Q: What surface of the target, a Nif11 domain-containing protein, does this antibody Fv cover?

The target sequence is: MITRDTLASQLRDYLQRRITRAALVDWAEHAMMDEEFDNQDFETIREITGRLGLADVREFGLTWEDFEGYLSRLGYRAKVDVVQAS

The starting Fv is: VH: QVQLLESGAELARPGASVKLSCKASGYTFTSSYMQWVRQRPGQGLEWIGAIYTSSGDTRYSQKFKGKATLTADTSSSTASMQLSSLASEDSAVYYCARGALFMVYWGQGTSVTVSS VL: DIQMTQSPSSLSASLGGKVTITCKANQDIKNFLAWYQHKPGKGPRLLIYYASKLLSGISSRFSGSGSGRDYSFSISNLEPEDAATYYCLQALTFPDTFGGGTKLEIK

This is the structural model for those sequences.
């Protein structure tokens, strides 16, 4: 089942580079075909999941602002730390 | 650039089978599914089915169960549709399209003509 | 299966004019609806997704609206290249289903 939290975890894992863009797209496409979506927030989580399934397509490429917006709609905020590489 | 290159026109006799192909490029083939749609002469668009290219899992419109068989070859990034037991009603243009929620990229279409 | 009733089946309109096409679902499809343009010899082109969202690079002369079971698509300031057949598609549940199409002729 896809919920606010399972979707947010996929977004987090992508932004943290734990999964690739291809893996995020793969997860989203599988979810749209084979998973049930939580009736709570159904329209929001399905819309975002469907949009992620196109994230590797140039016309649908996602920006940082897009991901911030999705996380916000799911009840989350993102922070970025910039650290010295050495 | 995402491109879906469909195979060339087919001319077949009633009762024969044909296999249509759709070669994908410009995206990760195994990270999405491919849908198939047809248009008969003078008719609207009809959804045929979809295949999740990573697993090979398929879904079909009830009308096309037993008529269409969807497969995918990940080594060549090619989705295929076999149409069996062809009849004149199967004469149409057949499209492949990429996307789960919405079909964003479409092939140019493959014309299939079934004649005696 | 979700059935989509699209109307009108055909219409004719003048350059610079406006047309509106409707689709009605037999159940609530929660805005999971798309609009496509189809010209002979080409694959269909996605114009609008999620009922009202314009695809990047598509003219703002195209618009969509609606909710529940009732959806509308409009083209304003008609141009010659708008002559095509337009289809709605529901994407709430498998299997996806198209409306019957609307053939638009520009005079």

A: It covers a largely helical face where acidic residues, including D26, E29, D34, E47 and D56, lie among hydrophobic ones such as M32, M33, F42, L54 and F60. All structures and binding outcomes here are computed predictions, with nothing measured experimentally.

Antibody residues carry H: for the heavy chain or L: for the light, and target residues have no prefix. Numbering is sequential along each chain. Every mutant is built on and compared with the incumbent, the best design so far.

Q: H:S32 in CDR-H1 and H:G99 in CDR-H3 both graze E29. What happens with H:S32Y and H:G99R?

A: Predicted affinity decreases, and no reliable binding pose emerges. Both mutations add bulk near E29, so crowding is plausible, though either could be responsible.

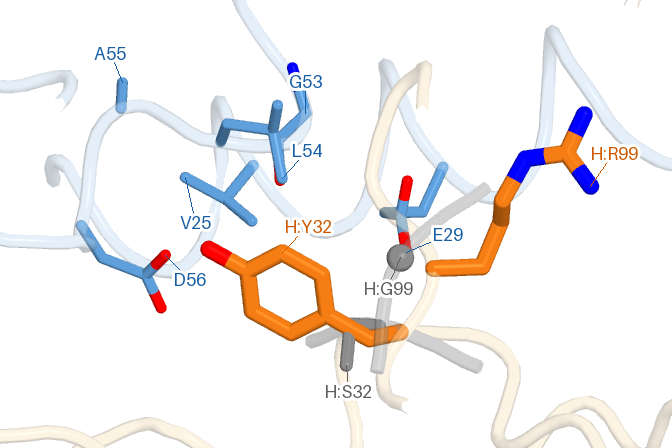
H:S32Y and H:G99R are overlaid on the incumbent's pose near V25, E29 and G53 to D56, with old side chains gray, new ones orange and target residues blue. The close-ups each come from a single predicted structure, whose polar contacts are dashed; a bond that most other predictions lack is treated as absent in the text.

Q: H:Y33 in CDR-H1 lies against E29 and M33, and its backbone hydrogen-bonds to E29. How does H:Y33H fare?

A: It ranks about level, so the incumbent stays. Histidine keeps those contacts and adds a hydrogen bond to E29, while H:A100 loses its packing there. The gain and loss may cancel.

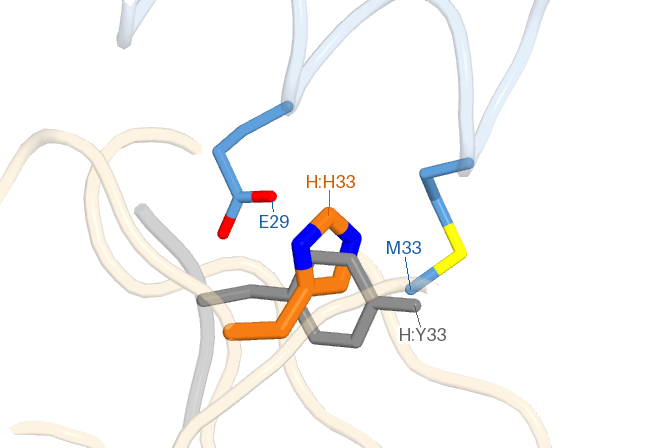
H:Y33H is shown beside E29 and M33.

Q: What about H:Y33P with H:G99D, replacing that same tyrosine and the glycine beside E29?

A: This mutant scores below the incumbent, and its placement is uncertain. Proline lacks a backbone NH to donate a hydrogen bond, and aspartate brings negative charge toward E29. Either might hurt.

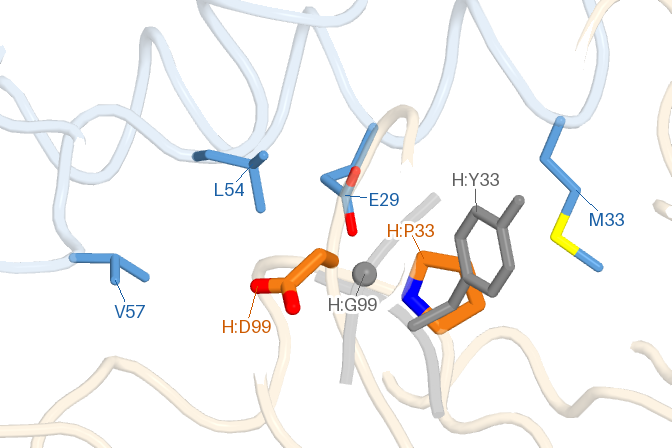
H:Y33P and H:G99D are overlaid on the incumbent's pose near E29, M33, L54 and V57.

Q: H:R59 in CDR-H2 rests on M33, hydrogen-bonds to its backbone and forms a salt bridge with D34. L:S56 in CDR-L2 brushes E59. What do H:R59Y and L:S56N do?

A: The mutant is predicted to bind worse, with no dependable pose. Tyrosine cannot make the salt bridge, which is a likely cost, although the two effects are not separated.

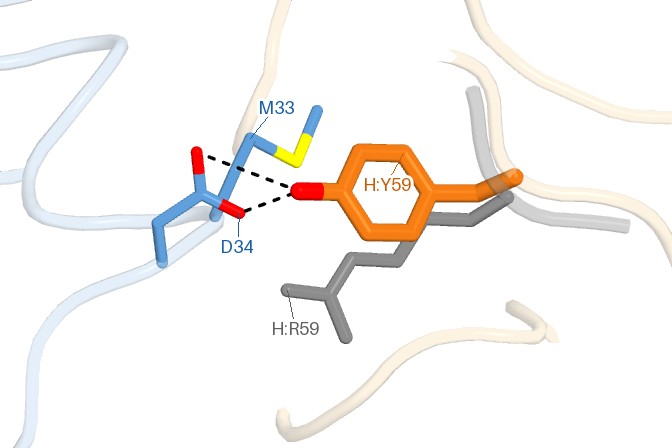
H:R59Y appears with M33 and D34.

Q: H:L101 in CDR-H3 sits against M32 and G50. Suppose H:L101I is combined with H:S32L, at the serine grazing E29?

A: The mutant ranks worse, and its contacts cannot be read with confidence. Isoleucine branches closer to the backbone than leucine and may fit less well, or the larger residue at H:32 may crowd its neighbors.

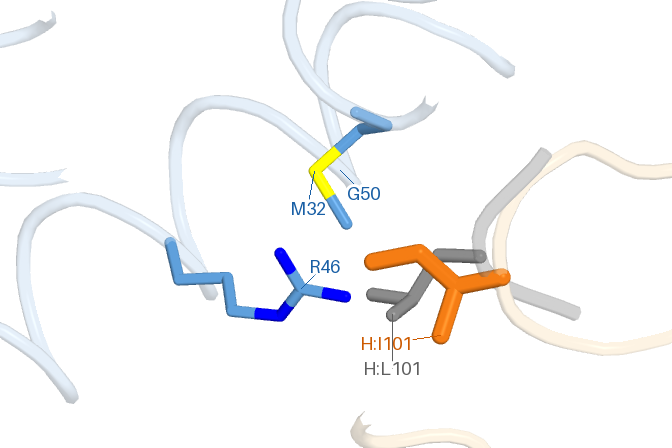
H:L101I is shown near M32, R46 and G50.

Q: H:R98 in CDR-H3 forms a salt bridge with D56 and hydrogen-bonds to the G53 backbone. What of H:R98H with H:L101D, at the leucine on M32 and G50?

A: Predicted affinity decreases, and the complex has no well-defined arrangement. Histidine is shorter than arginine and mostly neutral, while aspartate puts a charge into a nonpolar contact, so both are suspect.

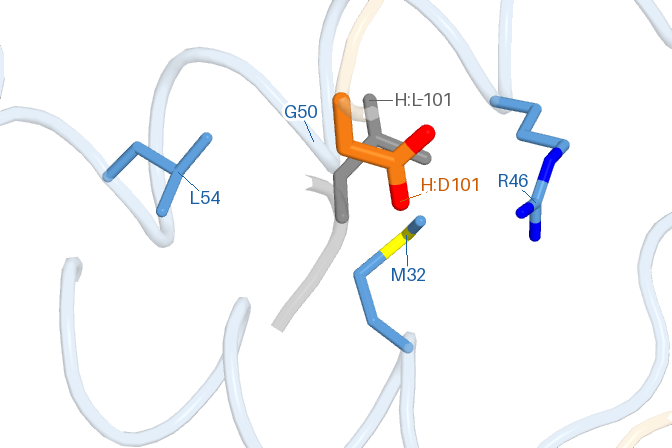
H:L101D is drawn among M32, R46, G50 and L54.

Q: In CDR-H1, H:T28 just reaches A22 and D56, while H:Y33 covers E29 and M33. How do H:T28S and H:Y33L compare?

A: Together they score above the incumbent and are carried forward. Serine remains peripheral, and leucine keeps the packing and the backbone bond to E29, though H:A100 loses its packing on E29. An aliphatic side chain may suit M33, but the contacts show no clear cause and neither mutation is isolated.

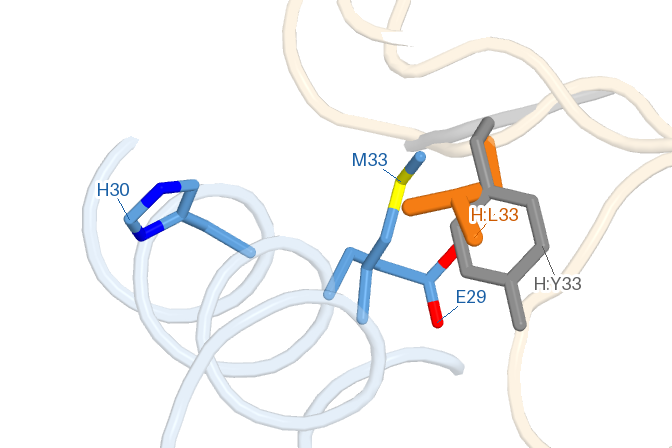
H:Y33L is shown with E29, H30 and M33.

Q: What does H:G99R do alone, replacing the glycine that skims E29?

A: Predicted affinity decreases sharply, leaving no trustworthy pose. Although arginine could pair with glutamate, the position probably lacks room for it or needs a backbone shape that glycine adopts easily.

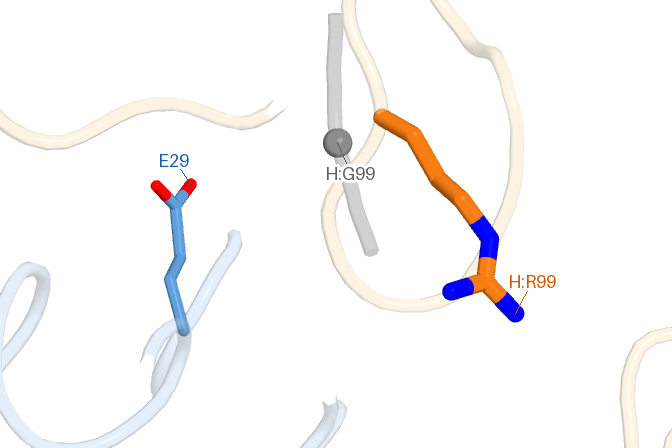
H:G99R appears next to E29.

Q: H:S32 now packs against E29, with H:G99 still in light contact. What follows from H:S32D and H:G99Y?

A: The mutant ranks far worse and cannot be placed reliably. Aspartate may repel E29, and tyrosine may meet the same restriction as the other replacements for H:G99.

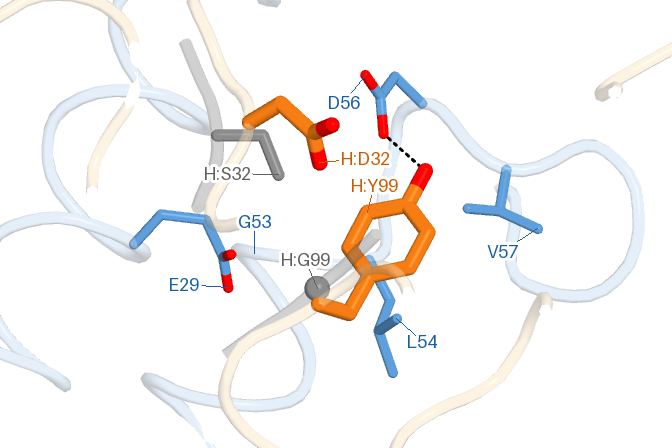
H:G99Y and H:S32D are shown with E29, G53, L54, D56 and V57.

Q: H:L101V shortens the leucine lying against M32 and G50. How does that turn out?

A: It scores far below the incumbent, and its position on the target is unresolved. Valine is still hydrophobic, so length and shape probably matter too. It has less reach than leucine and, like isoleucine, branches next to the backbone.

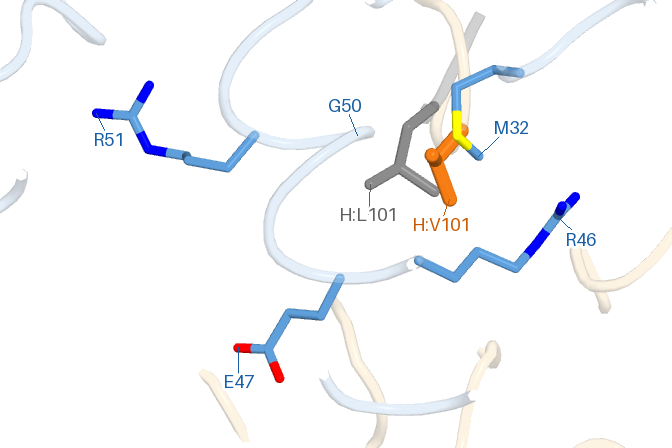
H:L101V is drawn with M32, R46, E47, G50 and R51.

Q: H:D57 in CDR-H2 sits near the like-charged D34, and L:Y50 in CDR-L2 leans on E47. What about H:D57A with L:Y50H?

A: Predicted affinity increases, and both join the incumbent. Alanine only brushes M33 and D34, while histidine keeps the packing on E47. Relief of charge repulsion is a plausible reason, but histidine may also suit its acidic surroundings.

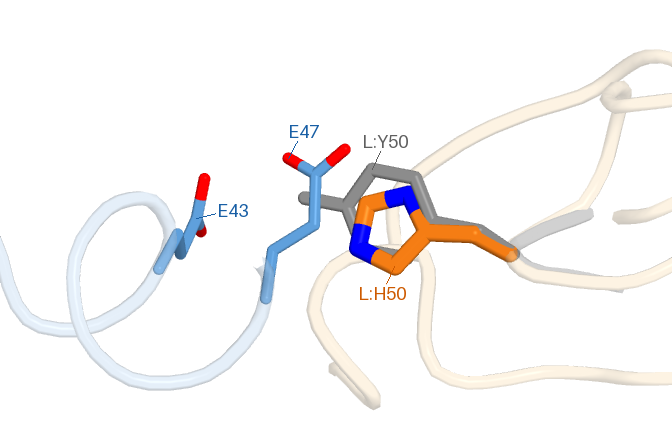
L:Y50H appears beside E43 and E47.

Q: In this incumbent, H:A100 in CDR-H3 touches E29 and M32, and its backbone hydrogen-bonds to E29. What does H:A100G do?

A: The mutant is predicted to bind worse. Glycine keeps the backbone bond but loses the packing, and H:S31 loses a hydrogen bond to the A22 backbone. Alanine's methyl group probably fills a small space and may steady the loop.

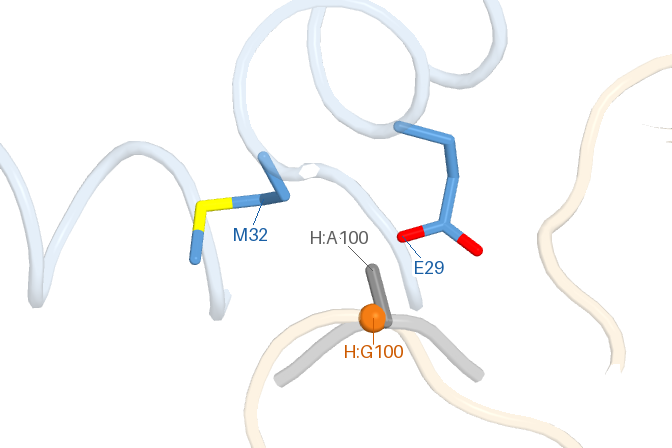
H:A100G is shown with E29 and M32.

Q: And H:L101N, which puts an amide where leucine meets M32 and G50?

A: It is inferior by the score. Asparagine still touches M32 and adds a hydrogen bond to R46, but gives up G50. H:Y52 gains packing on E29, while H:S32 and H:L33 lose theirs and H:S31 loses its bond to A22. The new polar contact apparently cannot make up for leucine's fit.

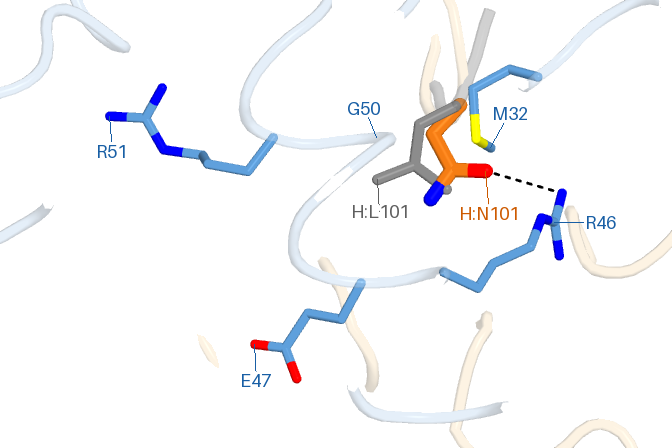
H:L101N appears among M32, R46, E47, G50 and R51.

Q: L:L55 in CDR-L2 rests against F60. What is the effect of L:L55G?

A: Predicted affinity decreases steeply, and no credible pose remains. Removing the side chain probably costs a hydrophobic contact with F60, and glycine may also loosen the loop.

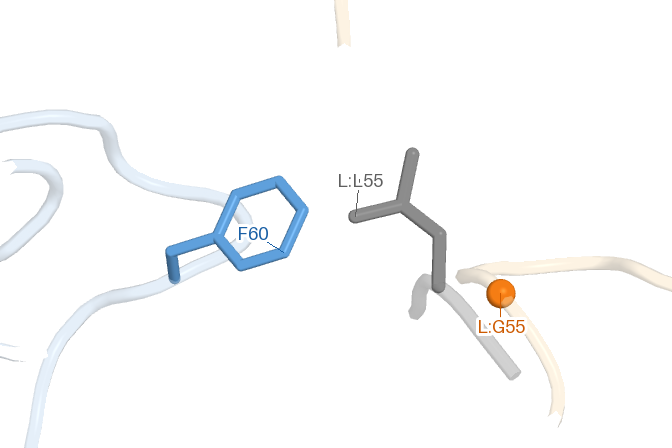
L:L55G is drawn next to F60.

Q: L:A91 in CDR-L3 hydrogen-bonds to R46 through its backbone. How does L:A91Q fare?

A: It ranks better and becomes the incumbent. Glutamine keeps the backbone bond and adds no direct contact. Elsewhere, H:S32 gains a hydrogen bond to E29 and the framework residue L:Y49 loses its packing on F60. The benefit may be indirect, as the contacts do not clearly explain it.

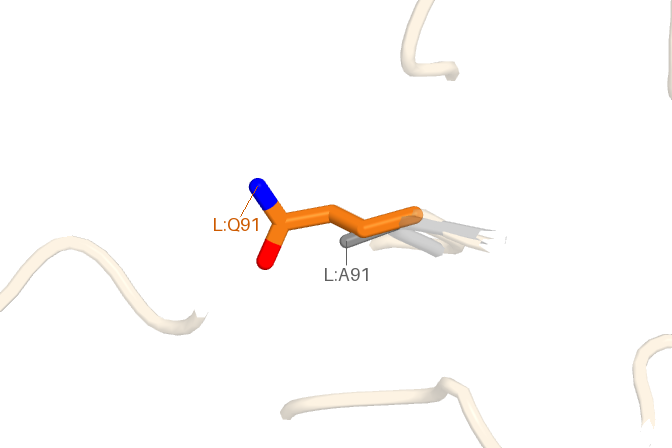
L:A91Q is shown with no target residue near enough to draw.

Q: H:S32 now both touches and hydrogen-bonds to E29. H:Y105 in CDR-H3 lies on V57 and F60 and hydrogen-bonds to E59. What happens with H:S32T and H:Y105F?

A: The mutant is superior by the score, so both are kept. Threonine packs against E29 and phenylalanine against V57, but both hydrogen bonds and the F60 contact go, as does a hydrogen bond from L:H50 to E47. These losses do not explain the gain. Slightly less polar side chains may be easier to bury, though neither mutation can be credited alone.

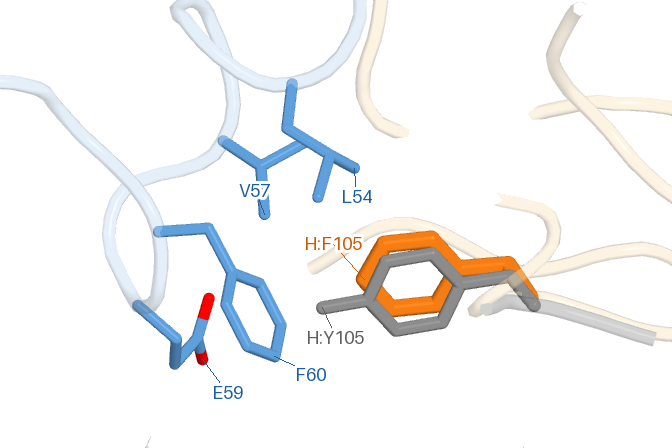
H:Y105F appears with L54, V57, E59 and F60.

Q: H:L33 touches M33 and makes the backbone bond to E29, while H:R98 engages D56 and the G53 backbone. What of H:L33F with H:R98S?

A: The mutant scores far below the incumbent, and its binding geometry is uncertain. Serine cannot replace arginine's salt bridge, which seems the likelier cost because H:33 accommodates rings in earlier designs. Phenylalanine may still contribute.

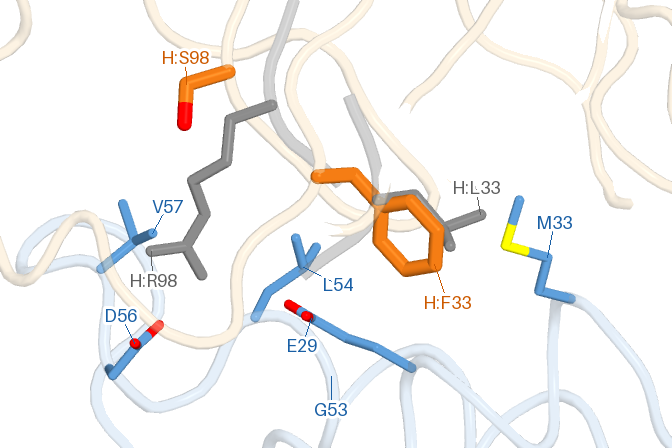
H:L33F and H:R98S are shown with E29, M33, G53, L54, D56 and V57.

Q: Which design is best overall?

A: The incumbent carrying H:T28S, H:S32T, H:Y33L, H:D57A, H:Y105F, L:Y50H and L:A91Q. It ranks far better than the starting Fv, and its interface is predicted with confidence.

Its sequence is: VH: QVQLLESGAELARPGASVKLSCKASGYSFTSTLMQWVRQRPGQGLEWIGAIYTSSGATRYSQKFKGKATLTADTSSSTASMQLSSLASEDSAVYYCARGALFMVFWGQGTSVTVSS VL: DIQMTQSPSSLSASLGGKVTITCKANQDIKNFLAWYQHKPGKGPRLLIYHASKLLSGISSRFSGSGSGRDYSFSISNLEPEDAATYYCLQQLTFPDTFGGGTKLEIK

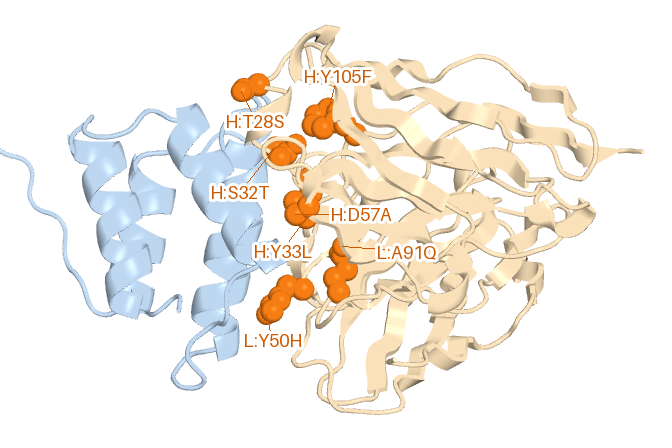
The final complex is shown with the target pale blue, the binder pale orange and the side chains that differ from the start as orange spheres.

Q: What does this target want from a binder?

A: The predictions favor closely fitted hydrophobic contacts flanked by positive charges. The clearest evidence, from single mutations, supports leucine at H:101 against M32 and G50, leucine at L:55 against F60, glycine at H:99 and alanine at H:100 beside E29, and glutamine at L:91.

They also appear to favor arginine at H:59 and H:98, paired with D34 and D56, though that evidence comes from double mutants. L:K53 makes a further modelled salt bridge with E47, and backbone hydrogen bonds tie H:33 and H:100 to E29, and L:91 and L:92 to R46. Threonine at H:32, leucine at H:33, alanine at H:57, phenylalanine at H:105 and histidine at L:50 are each favored as part of a pair.

The predictions argue against bulk at H:99, shorter or polar side chains at H:101, and trimming H:100 or L:55 to glycine. Less directly, they disfavor large residues at H:32, losing either arginine, and placing negative charge beside E29 or D34.